# Interface edits in a nanobody against a Streptomyces helicase associated domain

The target is a helicase associated domain-containing protein from an unclassified Streptomyces, and the sequence used may be a single domain of it. The site is a mostly helical surface where arginines lie around exposed hydrophobic side chains.

Target sequence: MKASITRALADARLDDARQYRAAHGHLDPPAPTVVNGRRLDAWIRVQRARRHLGRLTPQQITALDELAIRW

Starting nanobody: QVQLVESGGGLVQAGASLRLSCAASGSISTSGFVVMGWYRQAPGKQRELVAAIDVDDGVTNYADSVKGRFTISRDRAKNMVYLQMNSLKPEDTAVYYCNFLSYDGGIYQDSWGQGTQVTVSS

Residues are numbered sequentially along each chain, not by an antibody scheme. All structures and binding outcomes here are predictions, with no affinity measurement behind them.

In the starting design, Phe33 in the binder's CDR1 lies against target Val46, Ala49, Arg50 and Leu53. CDR2 meets target His52 and Arg55, while CDR3 covers target Ala42, Arg45 and Val46. Each mutant is built on and compared with the best design so far, called the reference.

## 1. Leu101His

Leu101His, in CDR3, gives much lower predicted affinity. In the reference, Leu101 rests against target Arg45 and Val46, whereas the mutant cannot be placed reliably on the target. A polar imidazole is probably a poor substitute for leucine beside a valine and the aliphatic stem of an arginine.

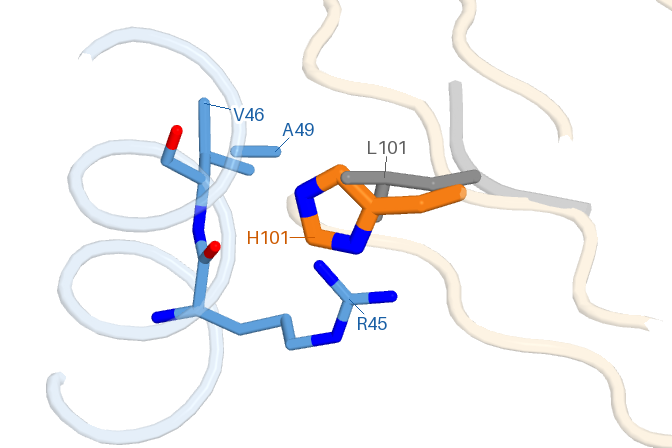
Binder edit Leu101His laid onto the reference pose, with the old side chain gray, the new one orange, and target Arg45, Val46 and Ala49 blue. Only one of the repeated predictions is pictured each time, with dashes for its possible hydrogen bonds; the description keeps to bonds found in a majority of the models.

## 2. Asn99Ser and Leu101Arg

With Asn99Ser and Leu101Arg together in CDR3, predicted affinity is far lower. Asn99 originally hydrogen bonds to target Arg45, which Leu101 also touches, and no dependable pose emerges without them. Serine may be too short for that bond, and the new arginine may repel Arg45, but the effects cannot be separated.

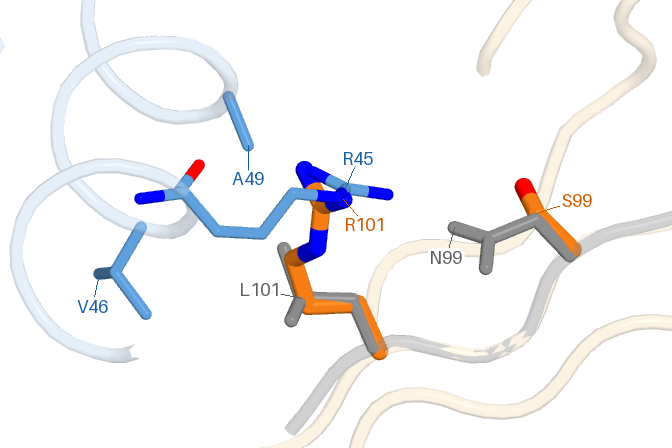
Binder edits Asn99Ser and Leu101Arg laid onto the reference pose, with target Arg45, Val46 and Ala49.

## 3. Leu101Ile and Tyr103Gln

The CDR3 pair Leu101Ile and Tyr103Gln lowers predicted affinity sharply. Both original residues contact target Val46, and the mutant's binding mode is uncertain. Changing the branching of one side chain while removing the other's ring plausibly loosens the cover over this valine.

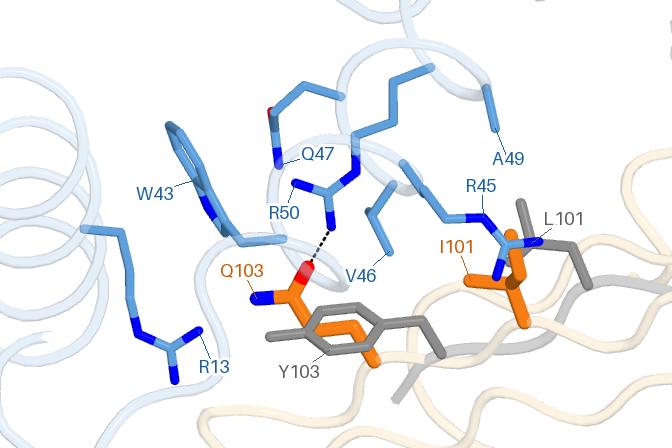
Binder edits Leu101Ile and Tyr103Gln, with target residues including Arg13, Trp43, Arg45, Val46 and Arg50.

## 4. Asn61Leu and Leu101Asp

Combining Asn61Leu in CDR2 with Leu101Asp in CDR3 leaves predicted affinity much lower. Asn61 touches target His52 and hydrogen bonds to its backbone, a bond a leucine side chain cannot make. Aspartate at 101, although near target Arg45, would put charge beside Val46. Either could be costly, and there is no reliable pose to judge from.

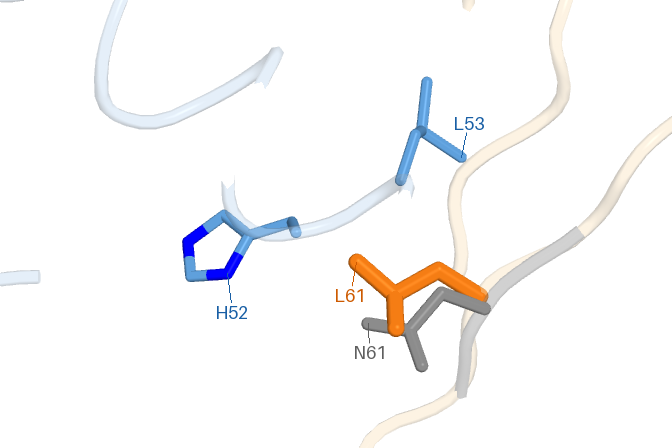
Binder edit Asn61Leu laid onto the reference pose, with target His52 and Leu53.

## 5. Leu101Pro

For Leu101Pro, predicted affinity is lower. The leucine's packing against target Arg45 and Val46 gives way to an unresolved interface. Proline is nonpolar, but its short reach and constrained backbone probably keep it from filling the same space.

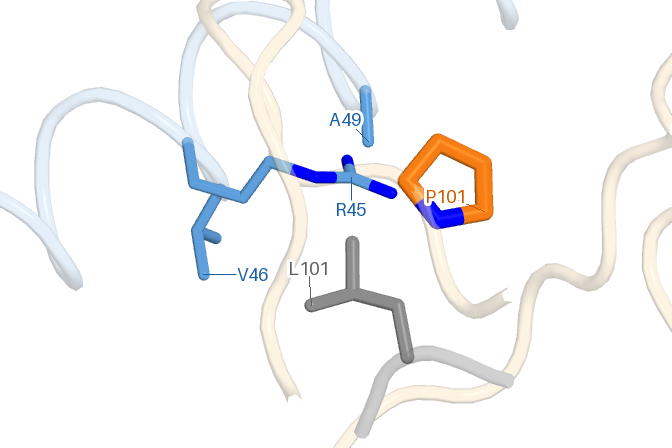
Binder edit Leu101Pro laid onto the reference pose, with target Arg45, Val46 and Ala49.

## 6. Tyr103His

Tyr103His in CDR3 lowers predicted affinity. The tyrosine lies on target Val46, while the histidine's contacts cannot be assigned with confidence. The smaller ring may give up some packing without adding a compensating attraction.

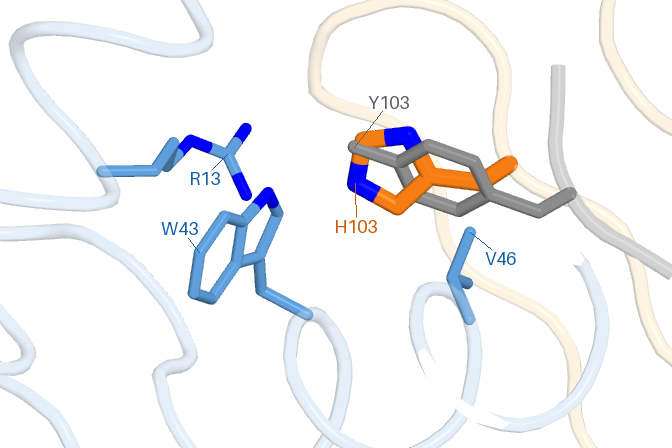
Binder edit Tyr103His, with target Arg13, Trp43 and Val46.

## 7. Asn61Val

The Asn61Val mutant has lower predicted affinity than the reference. Valine lacks the polar group available to asparagine for bonding to the backbone of target His52, and its branched shape may fit poorly. With the pose uncertain, neither explanation is established.

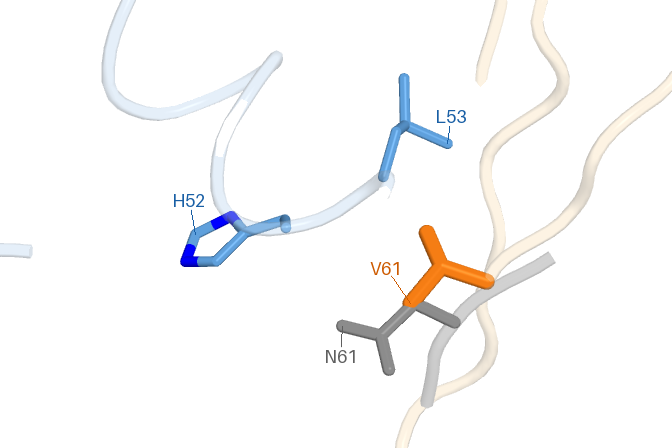
Binder edit Asn61Val, with target His52 and Leu53.

## 8. Asn99Tyr

After Asn99Tyr, predicted affinity is far lower. The compact amide that hydrogen bonds to target Arg45 becomes a large ring, and no convincing complex results. Crowding near that arginine is a likely cause.

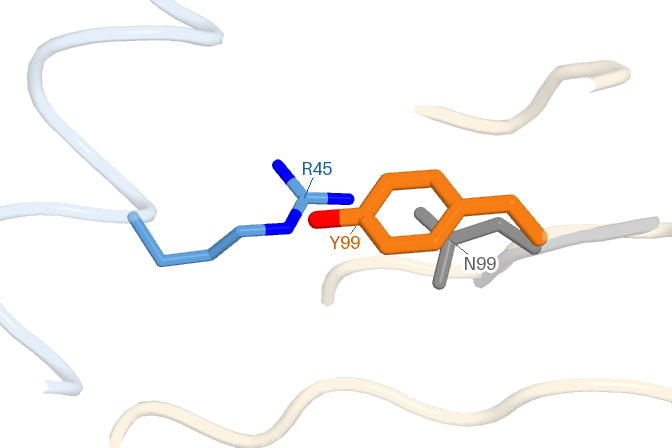
Binder edit Asn99Tyr laid onto the reference pose, with target Arg45.

## 9. Val35Ile and Val59Ile

Val35Ile in CDR1 and Val59Ile in CDR2 together lower predicted affinity. Val35 sits against target Leu53, while Val59 only grazes Leu53 and Arg55. The mutant has no well-defined pose, which may mean that at least one position lacks room for an extra carbon.

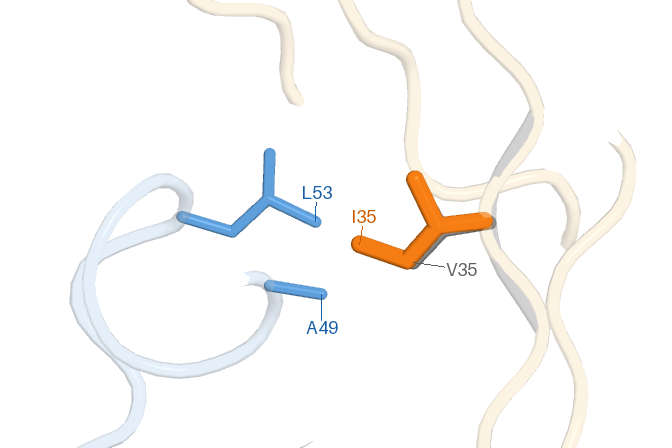
Binder edit Val35Ile laid onto the reference pose, with target Ala49 and Leu53.

## 10. Asp54Tyr

The CDR2 edit Asp54Tyr yields much lower predicted affinity. Asp54, like binder Asp57, forms a salt bridge with target Arg55. Tyrosine removes the charge and adds bulk, either of which could explain why the mutant finds no settled pose. The starting design remains the reference.

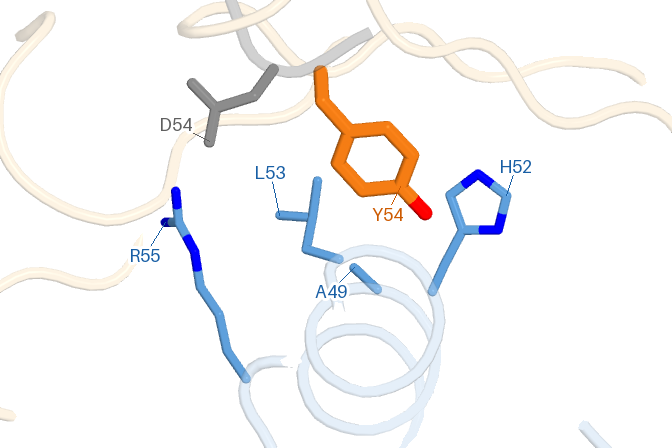
Binder edit Asp54Tyr, with target Ala49, His52, Leu53 and Arg55.

## 11. Asn61Thr

With Asn61Thr, predicted affinity is higher, and this mutant becomes the reference. Threonine keeps the packing and backbone hydrogen bond at target His52 and also reaches target Leu53. Valine has nearly the same shape but lowers predicted affinity, which suggests that a hydroxyl suits this spot better than a second methyl group.

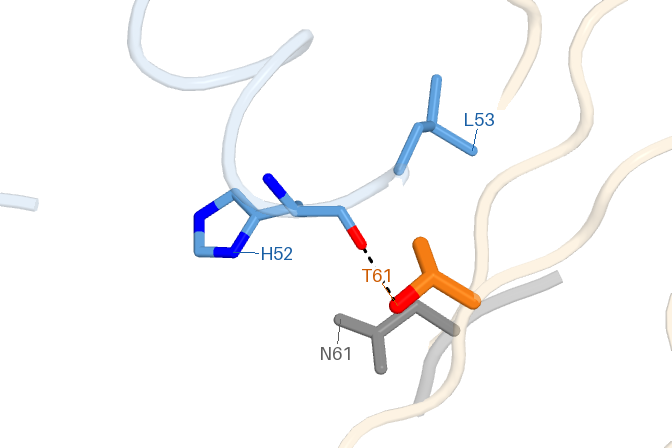
Binder edit Asn61Thr, with target His52 and Leu53.

## 12. Gly106Asp

Gly106Asp in CDR3 gives higher predicted affinity and is carried forward alongside Thr61. Neither glycine nor aspartate makes a persistent target contact here, although binder Leu101 regains the packing on target Val46 seen at the start. The contacts do not clearly explain the gain. Aspartate might restrain the loop or add long-range attraction to the positively charged site.

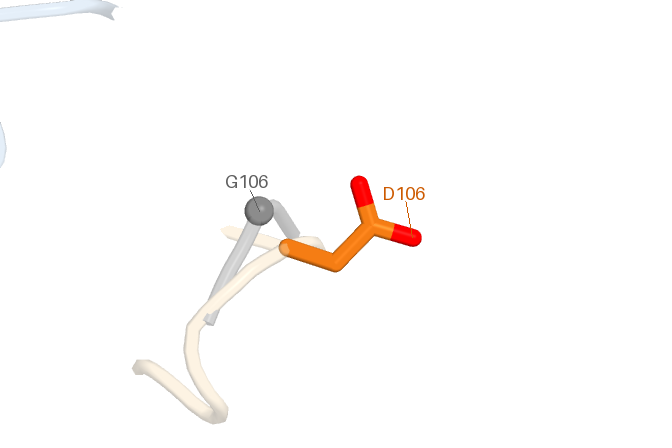
Binder edit Gly106Asp, with no target residue close enough to be drawn.

## 13. Asp56Asn and Tyr103Glu

When Asp56Asn in CDR2 is paired with Tyr103Glu in CDR3, predicted affinity is higher, and both edits enter the reference. Position 56 has no lasting target contact before or after. Tyr103, in the preceding reference, hydrogen bonds to target Arg13 and lies against Trp43 and Val46. Glutamate gives up Trp43, keeps Val46 and forms salt bridges with target Arg13 and Arg50.

Elsewhere, binder Asp106 now pairs with target Arg13 and touches Arg38, and binder framework Tyr39 hydrogen bonds to target Arg45. Better charge complementarity is a plausible explanation, but neither edit is tested alone.

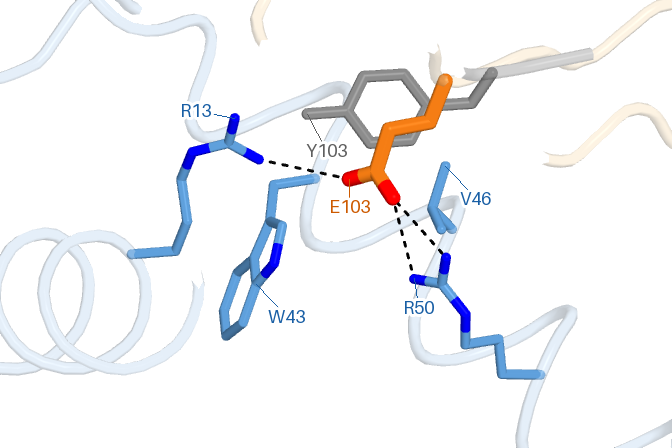
Binder edit Tyr103Glu, with target Arg13, Trp43, Val46 and Arg50.

## 14. Leu101Ile

On its own, Leu101Ile lowers predicted affinity. Isoleucine still contacts target Arg45 and Val46, but the hydrogen bond from binder Tyr39 to Arg45 disappears. Branching closer to the backbone may shift the arginine, implying that shape matters here as well as hydrophobicity. Leu101 is retained.

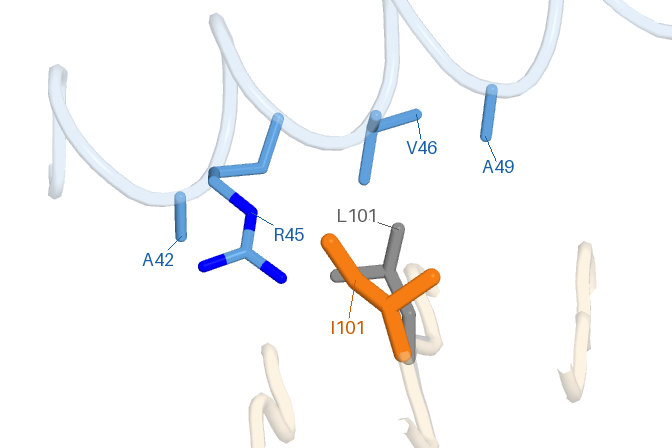
Binder edit Leu101Ile, with target Ala42, Arg45, Val46 and Ala49.

## 15. Thr61Ala

Thr61Ala leaves predicted affinity about unchanged, and the reference keeps threonine. Alanine loses the hydrogen bond to the backbone of target His52 but still touches His52 and Leu53. The bond therefore seems dispensable in this background. A compact fit may matter more, and valine's earlier result may reflect too much nonpolar bulk.

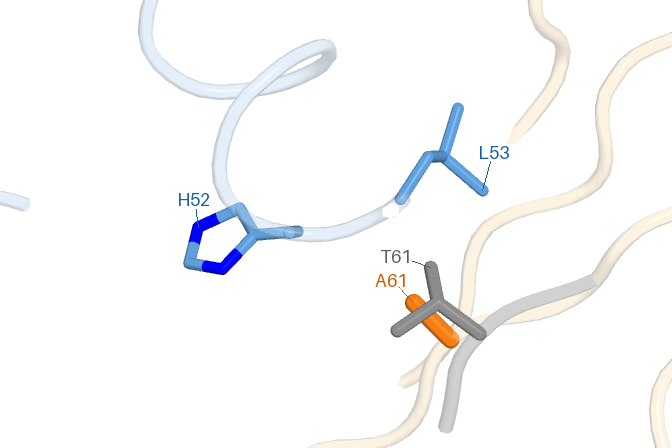
Binder edit Thr61Ala, with target His52 and Leu53.

## 16. Gly105Ser and Tyr108Trp

For the CDR3 pair Gly105Ser and Tyr108Trp, predicted affinity is much lower. In the reference, the Gly105 backbone and Tyr108 hydrogen bond to target Arg13, and the tyrosine nestles among target Arg13, Arg39, Ala42, Trp43 and Val46. Ser105 makes no stable contact, and Trp108 retains only Arg39 and Ala42.

Binder Glu103 also loses its salt bridge to target Arg13, binder Asp106 its contact with Arg38, and binder Tyr39 its bond to Arg45. The larger ring, the loss of glycine's flexibility, or both may displace the loop. Neither edit is kept.

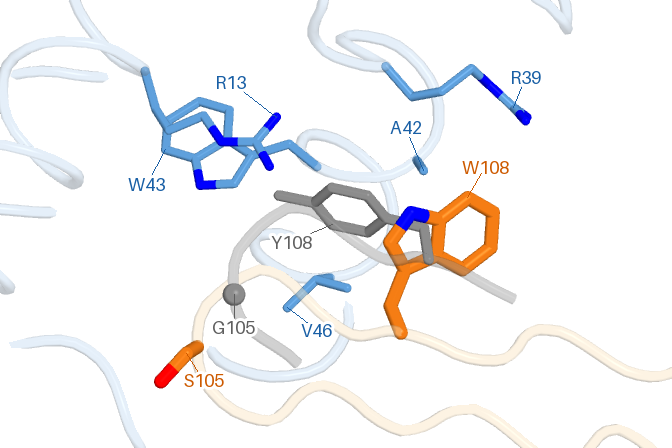
Binder edits Gly105Ser and Tyr108Trp, with target Arg13, Arg39, Ala42, Trp43 and Val46.

## 17. Thr61Asn and Glu103Tyr

Thr61Asn and Glu103Tyr restore two starting residues, and predicted affinity is far lower. Asn61 holds target His52 but not Leu53. Tyr103 lies against target Trp43 and Val46, without glutamate's salt bridges to Arg13 and Arg50. Binder Asp106 loses its links to target Arg13 and Arg38, and binder Tyr108 its hydrogen bond to Arg13. The result supports keeping Thr61 and Glu103, without showing how much each contributes.

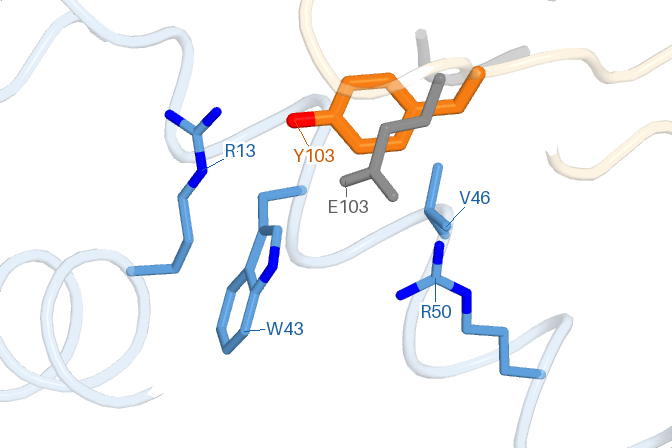
Binder edit Glu103Tyr, with target Arg13, Trp43, Val46 and Arg50.

## 18. Asp106Asn

With Asp106Asn, predicted affinity is essentially the same, so the reference stands. The salt bridge to target Arg13 becomes a hydrogen bond, and contact with target Arg38 persists. A neutral polar group appears sufficient, perhaps because binder Glu103 already offers Arg13 a negative charge.

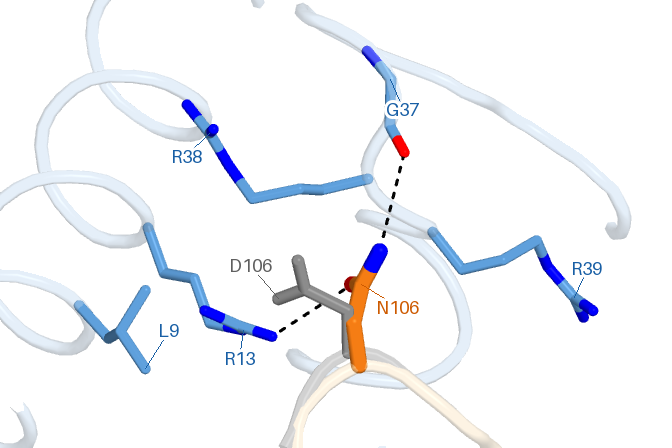
Binder edit Asp106Asn, with target Leu9, Arg13, Gly37, Arg38 and Arg39.

## The final design and what the target favors

The best design overall is mutant 13, carrying Asp56Asn, Asn61Thr, Tyr103Glu and Gly106Asp. Its predicted affinity is far higher than that of the starting nanobody, and its interface is modelled with confidence.

Final sequence: QVQLVESGGGLVQAGASLRLSCAASGSISTSGFVVMGWYRQAPGKQRELVAAIDVNDGVTTYADSVKGRFTISRDRAKNMVYLQMNSLKPEDTAVYYCNFLSEDGDIYQDSWGQGTQVTVSS

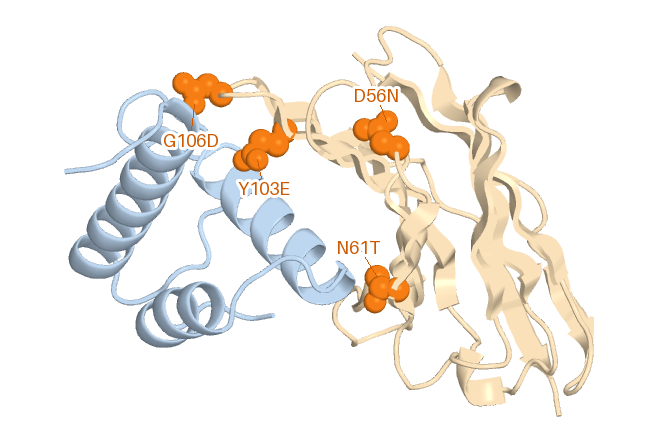
The whole final complex, with the target pale blue, the binder pale orange and the side chains that differ from the start as orange spheres.

The predictions favor a closely fitted hydrophobic center, with binder Phe33, Val35, Leu101 and Tyr108 covering the helical face from target Ala42 to Leu53. Leucine is preferred at 101 over histidine, proline and even isoleucine. Binder framework residues Leu49 and Trp112 add packing on target His52 and Arg45, respectively, although they, like Phe33, are untested.

Around this center, the predictions favor acidic or hydrogen-bonding partners for the target's arginines. Binder Asp54 and Asp57 meet Arg55, and binder Tyr39, Asn99 and Asp110 meet Arg45. Binder Glu103 spans Arg13 and Arg50, supported at Arg13 by Tyr108, the Gly105 backbone and either aspartate or asparagine at 106. Binder position 61 does best with a small residue, threonine or alanine, against target His52 and Leu53.

The predictions argue against tyrosine at binder positions 54 and 99, valine at 61, histidine at 103 and polar replacements at 101. They also disfavor enlarging Val35 with Val59, or Gly105 with Tyr108, although those edits are tested only in pairs.